Our target was an AraC family ligand binding domain-containing protein from Chloroflexota, possibly just one domain of it: MELKITPWTKEETATADELLEQMDDYDSKVYRWASPPDYVFAGHTHGYHKLLYVVEGSIKFDFPTRHKSVTLNPGDRLELPAGIRHSAIAGASGVECLEAHIY

The starting binder was a nanobody of 123 residues: EVQLVESGGGLVKPGGSLRLSCAASGFTISDYNMAWFRQAPGKEREFVSAIRVGGPTFYARSVKGRFTISRDNAKNSLYLQMNSLRAEDTAVYYCAAARDVDDVIDPESYEYWGQGTLVTVSS

The two are predicted to dock like this:
Amino acid sequence: MELKITPWTKEETATADELLEQMDDYDSKVYRWASPPDYVFAGHTHGYHKLLYVVEGSIKFDFPTRHKSVTLNPGDRLELPAGIRHSAIAGASGVECLEAHIY
Amino acid sequence: EVQLVESGGGLVKPGGSLRLSCAASGFTISDYNMAWFRQAPGKEREFVSAIRVGGPTFYARSVKGRFTISRDNAKNSLYLQMNSLRAEDTAVYYCAAARDVDDVIDPESYEYWGQGTLVTVSS
Repeated sequence: MELKITPWTKEETATADELLEQMDDYDSKVYRWASPPDYVFAGHTHGYHKLLYVVEGSIKFDFPTRHKSVTLNPGDRLELPAGIRHSAIAGASGVECLEAHIY
Repeated sequence: EVQLVESGGGLVKPGGSLRLSCAASGFTISDYNMAWFRQAPGKEREFVSAIRVGGPTFYARSVKGRFTISRDNAKNSLYLQMNSLRAEDTAVYYCAAARDVDDVIDPESYEYWGQGTLVTVSS
């Protein structure tokens, strides 16, 4: 798995059901979470691969070892390999995400 | 001594509601990541819901939209409001806590556990 951001490109707003279908291979490991506005997820690494979709709101990820920063909006997908250091901040309206961990 | 004591379990019909409580002592819950897990007979303990320090909330796919996690810092208590209950929700429900949590859905991330409260959903 490589660090990869796949933007949502359809005219219609992505629905949670549509995004869950794209995660069917991980169904038993999918969870859904929400964060209040401006919440900071402190920098860390983890030993698993992460798949994340934004359902509502926005979240900005920072990858300091890759000199890369990205804001994810509804429908956007993040593939985050194990061992990549990252931090994040929820947008001004908060964020809701679907997430799966891959080992 | 750290303790987590769950309450509010019982017998309820499908479609009904229950509110679980978890009273914490020996630490301040606003400083801890808190979670609910459940274990049905013959199954492994599974993630239900979590709330992180600062407010992010997490739900297993199977309970999202039906269950709501909350905490009351003044009462040092964690809650799980369970609506639209189904037979598949029958389990012993456990409260869990940890200062730091890397993987909120992994029971091994949690340091402290209650003894559980039984929820039975049955016609």

Let me begin with the site, a set of target strands bordered by loops and a little helix. The nanobody's CDR2 loop paired backbone to backbone with target Arg32 and Ala34, while laying side chains against target Tyr31, Trp33, Tyr39 and Phe41. CDR3 reached target Tyr48, His101 and Tyr103, and framework residues Arg61 and Lys64 formed salt bridges with target Asp27 and Glu96.

Numbering runs sequentially along each chain, without an antibody scheme. Each variant was built on, and compared with, the best design so far, the incumbent. Every structure and binding outcome here was computed rather than measured.

## Variant 1: Y59R, D103E

With Y59R and D103E, predicted binding was about preserved, and the incumbent stayed. Arg59 kept the backbone hydrogen bond to target Arg32, packed against it and gained a salt bridge to target Glu96, but also brought two positive charges together. The longer Glu103 traded hydrogen bonds with target His101 and Tyr103 for one with Tyr48, and approached the target's negative Glu99. Gains and costs may have cancelled.

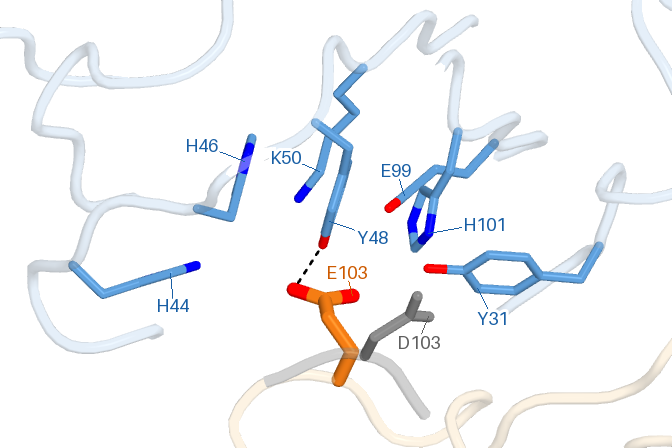
D103E, with the old side chain gray, the new one orange and target residues, including Tyr48, Glu99 and His101, blue. Only one of the repeated predictions is pictured each time, with dashes for its possible hydrogen bonds; some don't hold up in repeat predictions, and the text doesn't count them.

## Variant 2: P56M

What P56M did to predicted binding was reduce it sharply. Pro56 in CDR2 had nestled against target Ser35, Pro36, Tyr39 and Phe41; with methionine, no reliable complex emerged. I suspect the compact ring both fitted that patch and stiffened the loop, as a long, flexible chain could not.

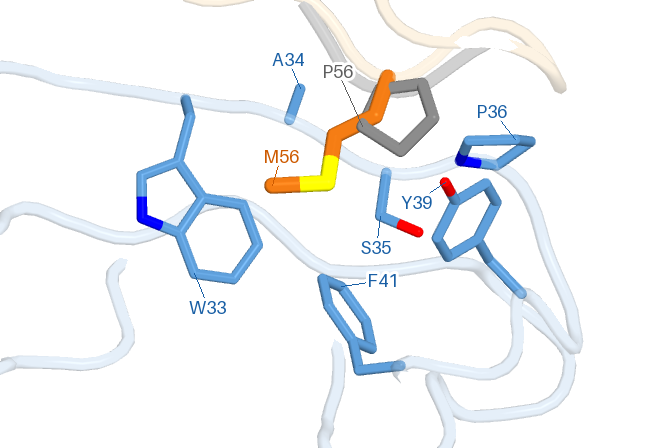
P56M beside target Ser35, Pro36, Tyr39 and Phe41.

## Variant 3: G55W

The prediction was that G55W weakened binding greatly. Gly55 in CDR2 had only grazed target Ala34, Pro36 and Tyr39, yet without it the nanobody could not be placed with confidence. Glycine needs little room and permits unusual backbone angles, and either property may have mattered.

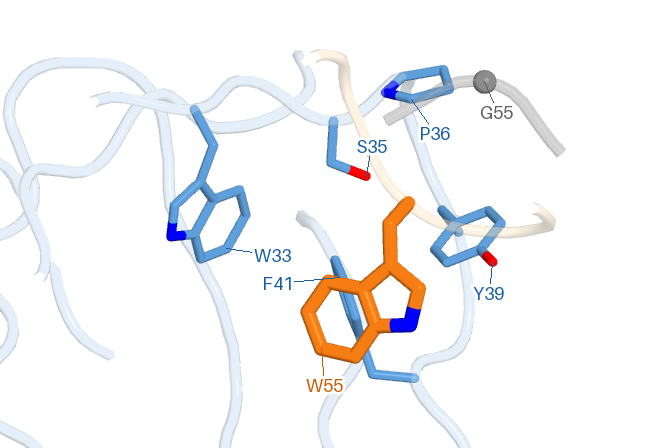
G55W laid onto the earlier design's pose, near target Pro36, Tyr39 and Phe41.

## Variant 4: F58S, Y59F, D103F

The F58S, Y59F and D103F variant's computed affinity decreased steeply, and its docking was uncertain. Serine removed the ring that had rested on target Tyr31 and Trp33, and the Phe103 side chain could not replace aspartate's hydrogen bonds to target His101 and Tyr103. Position 59, bonded through its backbone, lost just a hydroxyl. I could not apportion the blame.

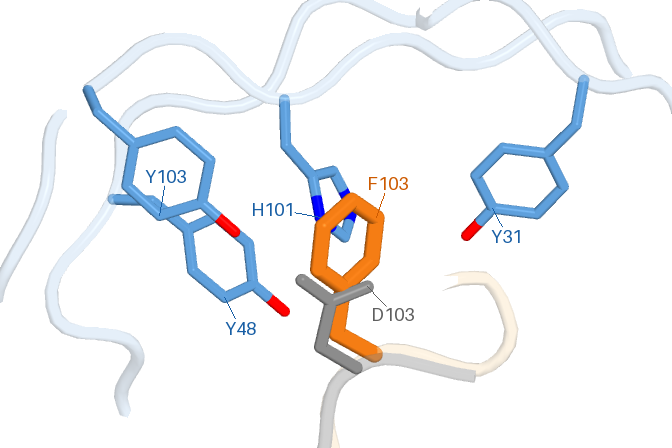
D103F among target Tyr31, Tyr48, His101 and Tyr103.

## Variant 5: G54W, Y59W, D102S

The variant carrying G54W, Y59W and D102S seemed, as modelled, to bind far less strongly than the incumbent. Gly54 had brushed target Pro36 and Tyr39, while Tyr59 and Asp102 had made backbone hydrogen bonds to target Arg32 and Tyr48. No trustworthy arrangement remained. Two tryptophans may have crowded CDR2, though the CDR3 substitution could also have contributed.

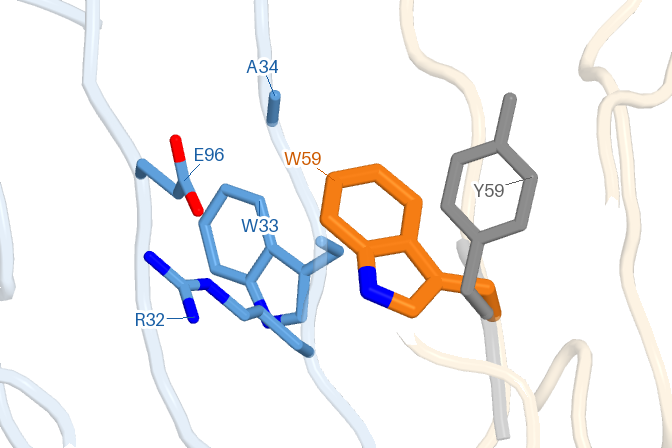
Y59W beside target Arg32, Trp33, Ala34 and Glu96.

## Variant 6: V53W, G54N

In the V53W and G54N variant, the predicted interaction was greatly weakened. The backbone of Val53 had hydrogen-bonded to target Tyr39, with Gly54 lightly touching nearby. Afterwards the binding mode was unresolved. Even a backbone bond depends on loop shape, which these larger residues may have altered.

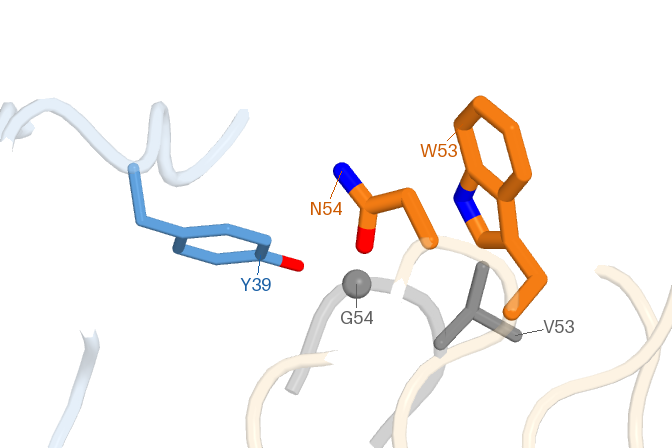
V53W and G54N with target Tyr39.

## Variant 7: G54F, G55W

With G54F and G55W, expected binding was severely diminished. Both CDR2 glycines, which had skimmed target Pro36 and Tyr39, became aromatic, and no convincing complex formed. Since G55W alone had already done comparable harm, this told us little about position 54.

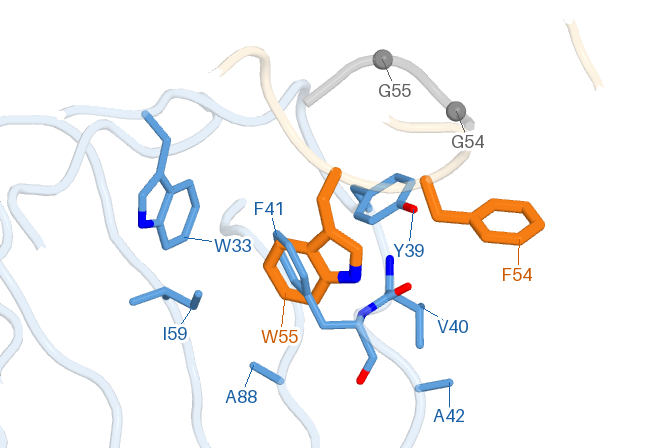
G54F and G55W laid onto the earlier design's pose, near target Trp33, Tyr39 and Phe41.

## Variant 8: T57W, R99E, Y110W

What T57W, R99E and Y110W did to predicted binding was improve it, and all three entered the new incumbent. Trp57 kept threonine's backbone bond to target Ala34 and spread its broad ring against target Trp33, Ala34 and Glu96, although binder Arg61 lost its salt bridge to target Asp27. CDR3 positions 99 and 110 had no persistent target contact before or after. You might be tempted to credit the new packing, but this variant did not isolate it.

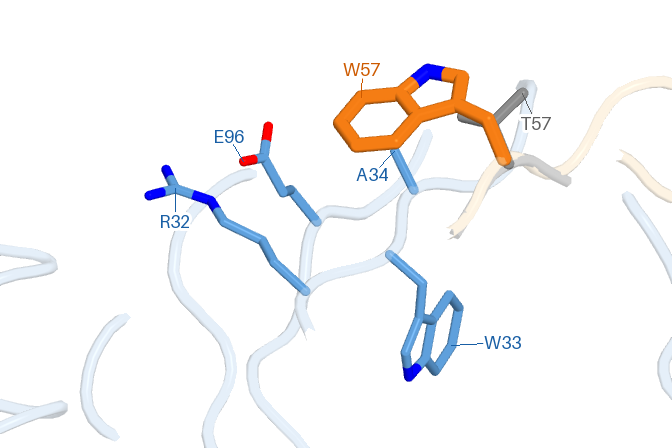
T57W beside target Arg32, Trp33, Ala34 and Glu96.

## Variant 9: G55M, I105L

G55M with I105L was predicted to weaken binding greatly, leaving no dependable placement. Gly55 had just reached target Pro36, and Ile105 in CDR3 had leaned on target Tyr31 and His101. Leucine is similarly hydrophobic but branches differently. Losing the glycine was my main suspect, without clearing the leucine.

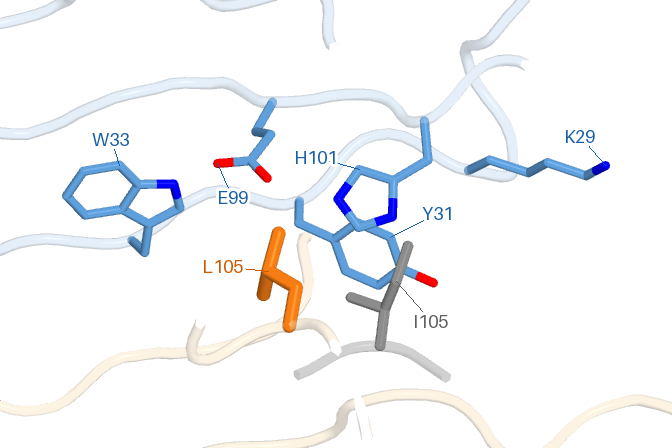
I105L near target Tyr31, Trp33 and His101.

## Variant 10: G55V, W57V, D103W

For G55V, W57V and D103W together, modelled affinity fell a long way. The variant gave up the glycine, the ring lying on target Trp33, and the carboxylate bonded to target His101 and Tyr103. Any of these could have mattered, and the structure was too uncertain to say which.

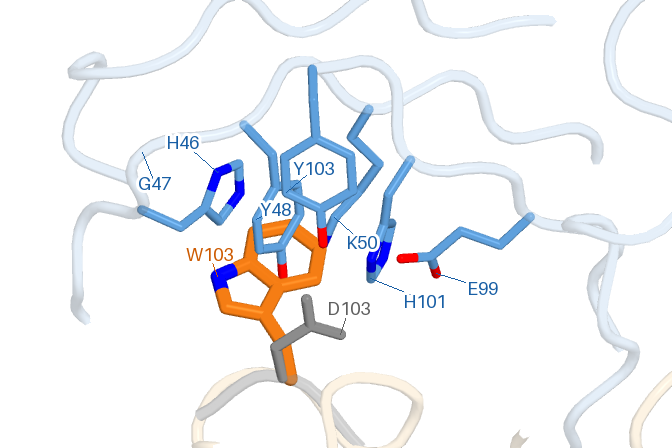
D103W laid onto the earlier design's pose, near target Tyr48, His101 and Tyr103.

## Variant 11: R52F

The R52F variant appeared, by prediction, to bind more strongly, and became the incumbent. Arg52 in CDR2 had made only glancing contact with target Tyr39, and Phe52 made no lasting target contact. Elsewhere, binder Val104 began packing against target Tyr31. Exchanging a flexible, charged chain for a ring may have helped settle the loops, an indirect effect that the contacts could not establish.

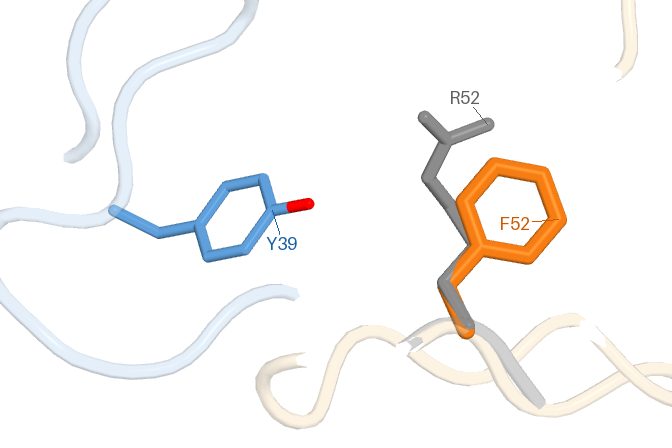
R52F with target Tyr39.

## Variant 12: I29F, W57T

In the I29F and W57T variant, the computed interaction was strengthened, and both substitutions were carried forward. Returning to threonine shed tryptophan's packing but kept the backbone bond to target Ala34. Position 29, in CDR1, had no steady hold on the target either way. Meanwhile, binder Pro56 regained contact with target Phe41, and binder Asp102 added a backbone hydrogen bond to target His46. So the tryptophan was dispensable here, though either substitution might have driven the gain.

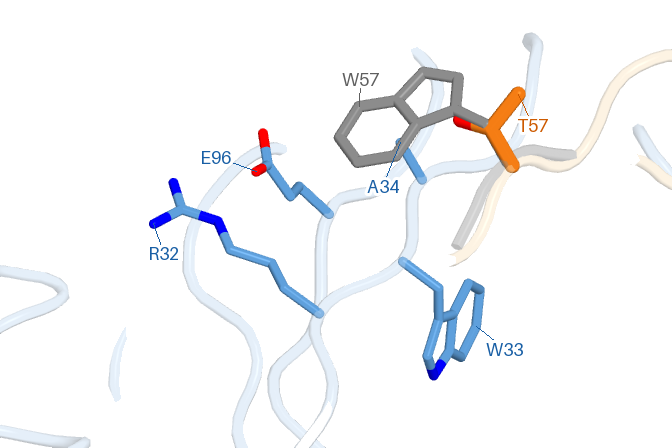
W57T beside target Arg32, Trp33, Ala34 and Glu96.

## Variant 13: Y59H

With Y59H, predicted binding was heavily diminished. Tyr59 had paired its backbone with target Arg32, which histidine scarcely reached. The nanobody shifted, losing the Asp102 bond to target His46 and the Arg61 salt bridge to target Asp27, which the incumbent had recovered. Apparently the side chain mattered for positioning the backbone, although arginine's earlier showing suggested that tyrosine was not the only option.

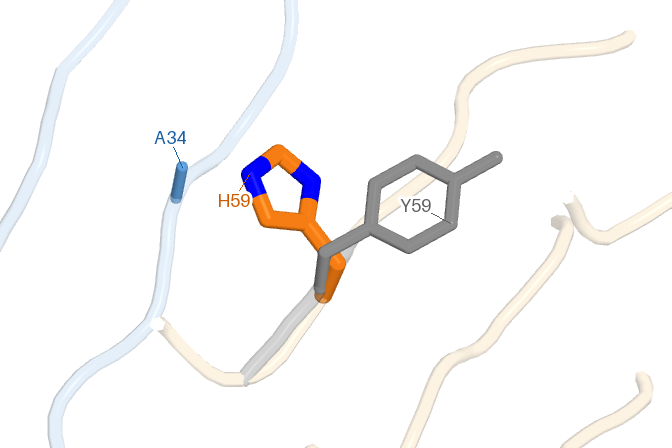
Y59H near target Ala34, with the old binder laid onto the new pose.

## Variant 14: G55L, Y59E, V104S

What G55L, Y59E and V104S did to expected binding was reduce it drastically, with no clear docking left. Leucine added bulk near target Ala34 and Pro36, glutamate changed the residue paired with target Arg32, and serine removed valine's hydrophobic surface from target Tyr31. Each was a plausible cost.

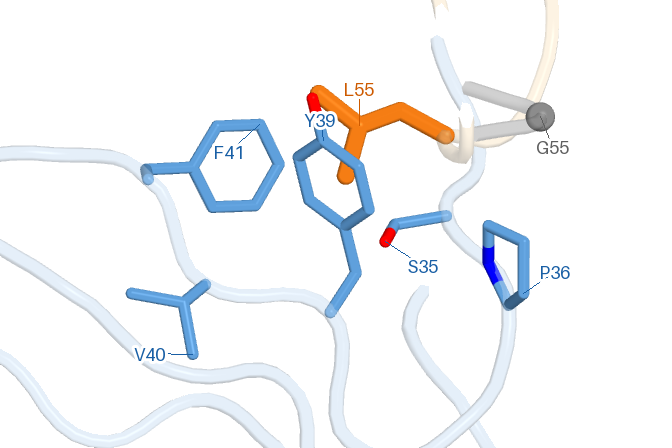
G55L laid onto the earlier design's pose, near target Pro36, Tyr39 and Phe41.

## Variant 15: G55N, T57L, E108R

The prediction for G55N, T57L and E108R was much weaker binding. Yet Asn55 still grazed target Ala34 and Pro36, Leu57 kept the backbone bond to target Ala34, and CDR3 position 108 still lacked a stable target contact. Binder Pro56 did come away from target Phe41, hinting at a distorted loop, but the contacts hardly explained so large a drop.

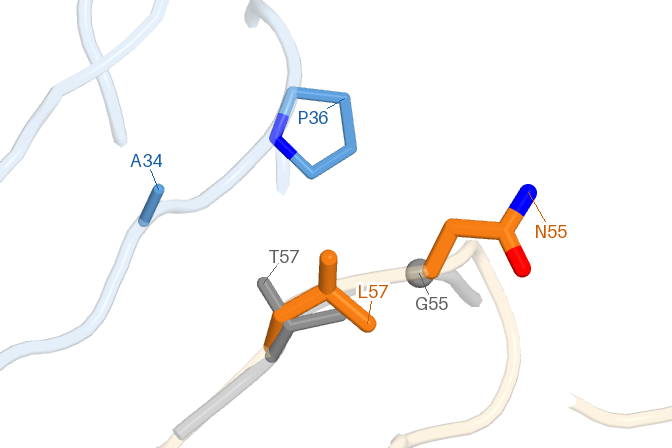
G55N and T57L beside target Ala34 and Pro36.

## Variant 16: I105P

The I105P variant's predicted affinity decreased sharply. Proline touched target Tyr31 and His101 just as isoleucine had, but binder Val104 left target Tyr31, and binder Asp102 lost its bond to target His46. Proline restricts the backbone and lacks an amide hydrogen, so it may have bent CDR3 at its neighbours' expense.

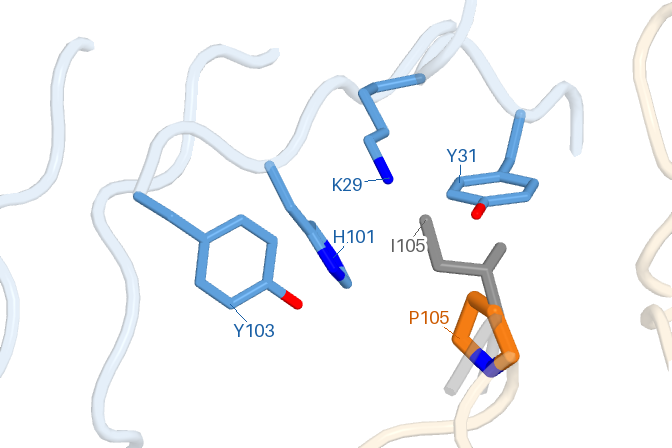
I105P among target Lys29, Tyr31, His101 and Tyr103.

## What the predictions favored

The best design overall was variant 12: EVQLVESGGGLVKPGGSLRLSCAASGFTFSDYNMAWFRQAPGKEREFVSAIFVGGPTFYARSVKGRFTISRDNAKNSLYLQMNSLRAEDTAVYYCAAAEDVDDVIDPESWEYWGQGTLVTVSS

It carried I29F, R52F, R99E and Y110W, had a confidently modelled interface, and was predicted to bind far better than the start. None of those four residues held a steady target contact, and only R52F was tested alone.

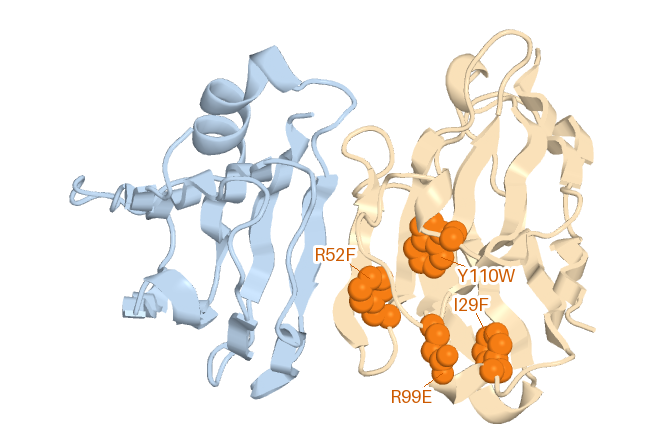
The whole final complex, with the target pale blue, the binder pale orange and side chains that differ from the start as orange spheres.

So what did this target want? In CDR2, the predictions favored backbone hydrogen bonds from Val53, Thr57 and Tyr59 to target Tyr39, Ala34 and Arg32, a compact proline at 56 against target Tyr39 and Phe41, and an aromatic ring at 58 on target Tyr31 and Trp33. In the framework, positive Arg61 met target Asp27.

In CDR3, the favored design bonded the Asp102 backbone to target His46 and Tyr48, offered a hydrogen-bonding carboxylate at 103 to target His101 and Tyr103, and set branched hydrophobic residues at 104 and 105 against target Tyr31. Several of these preferences rested on contacts and combined substitutions alone.

The predictions argued against methionine at 56, histidine at 59, proline at 105 and replacing Gly55 or, less certainly, Gly54. They favored preserving the shape of the two contact loops and seeking gains among the residues around them.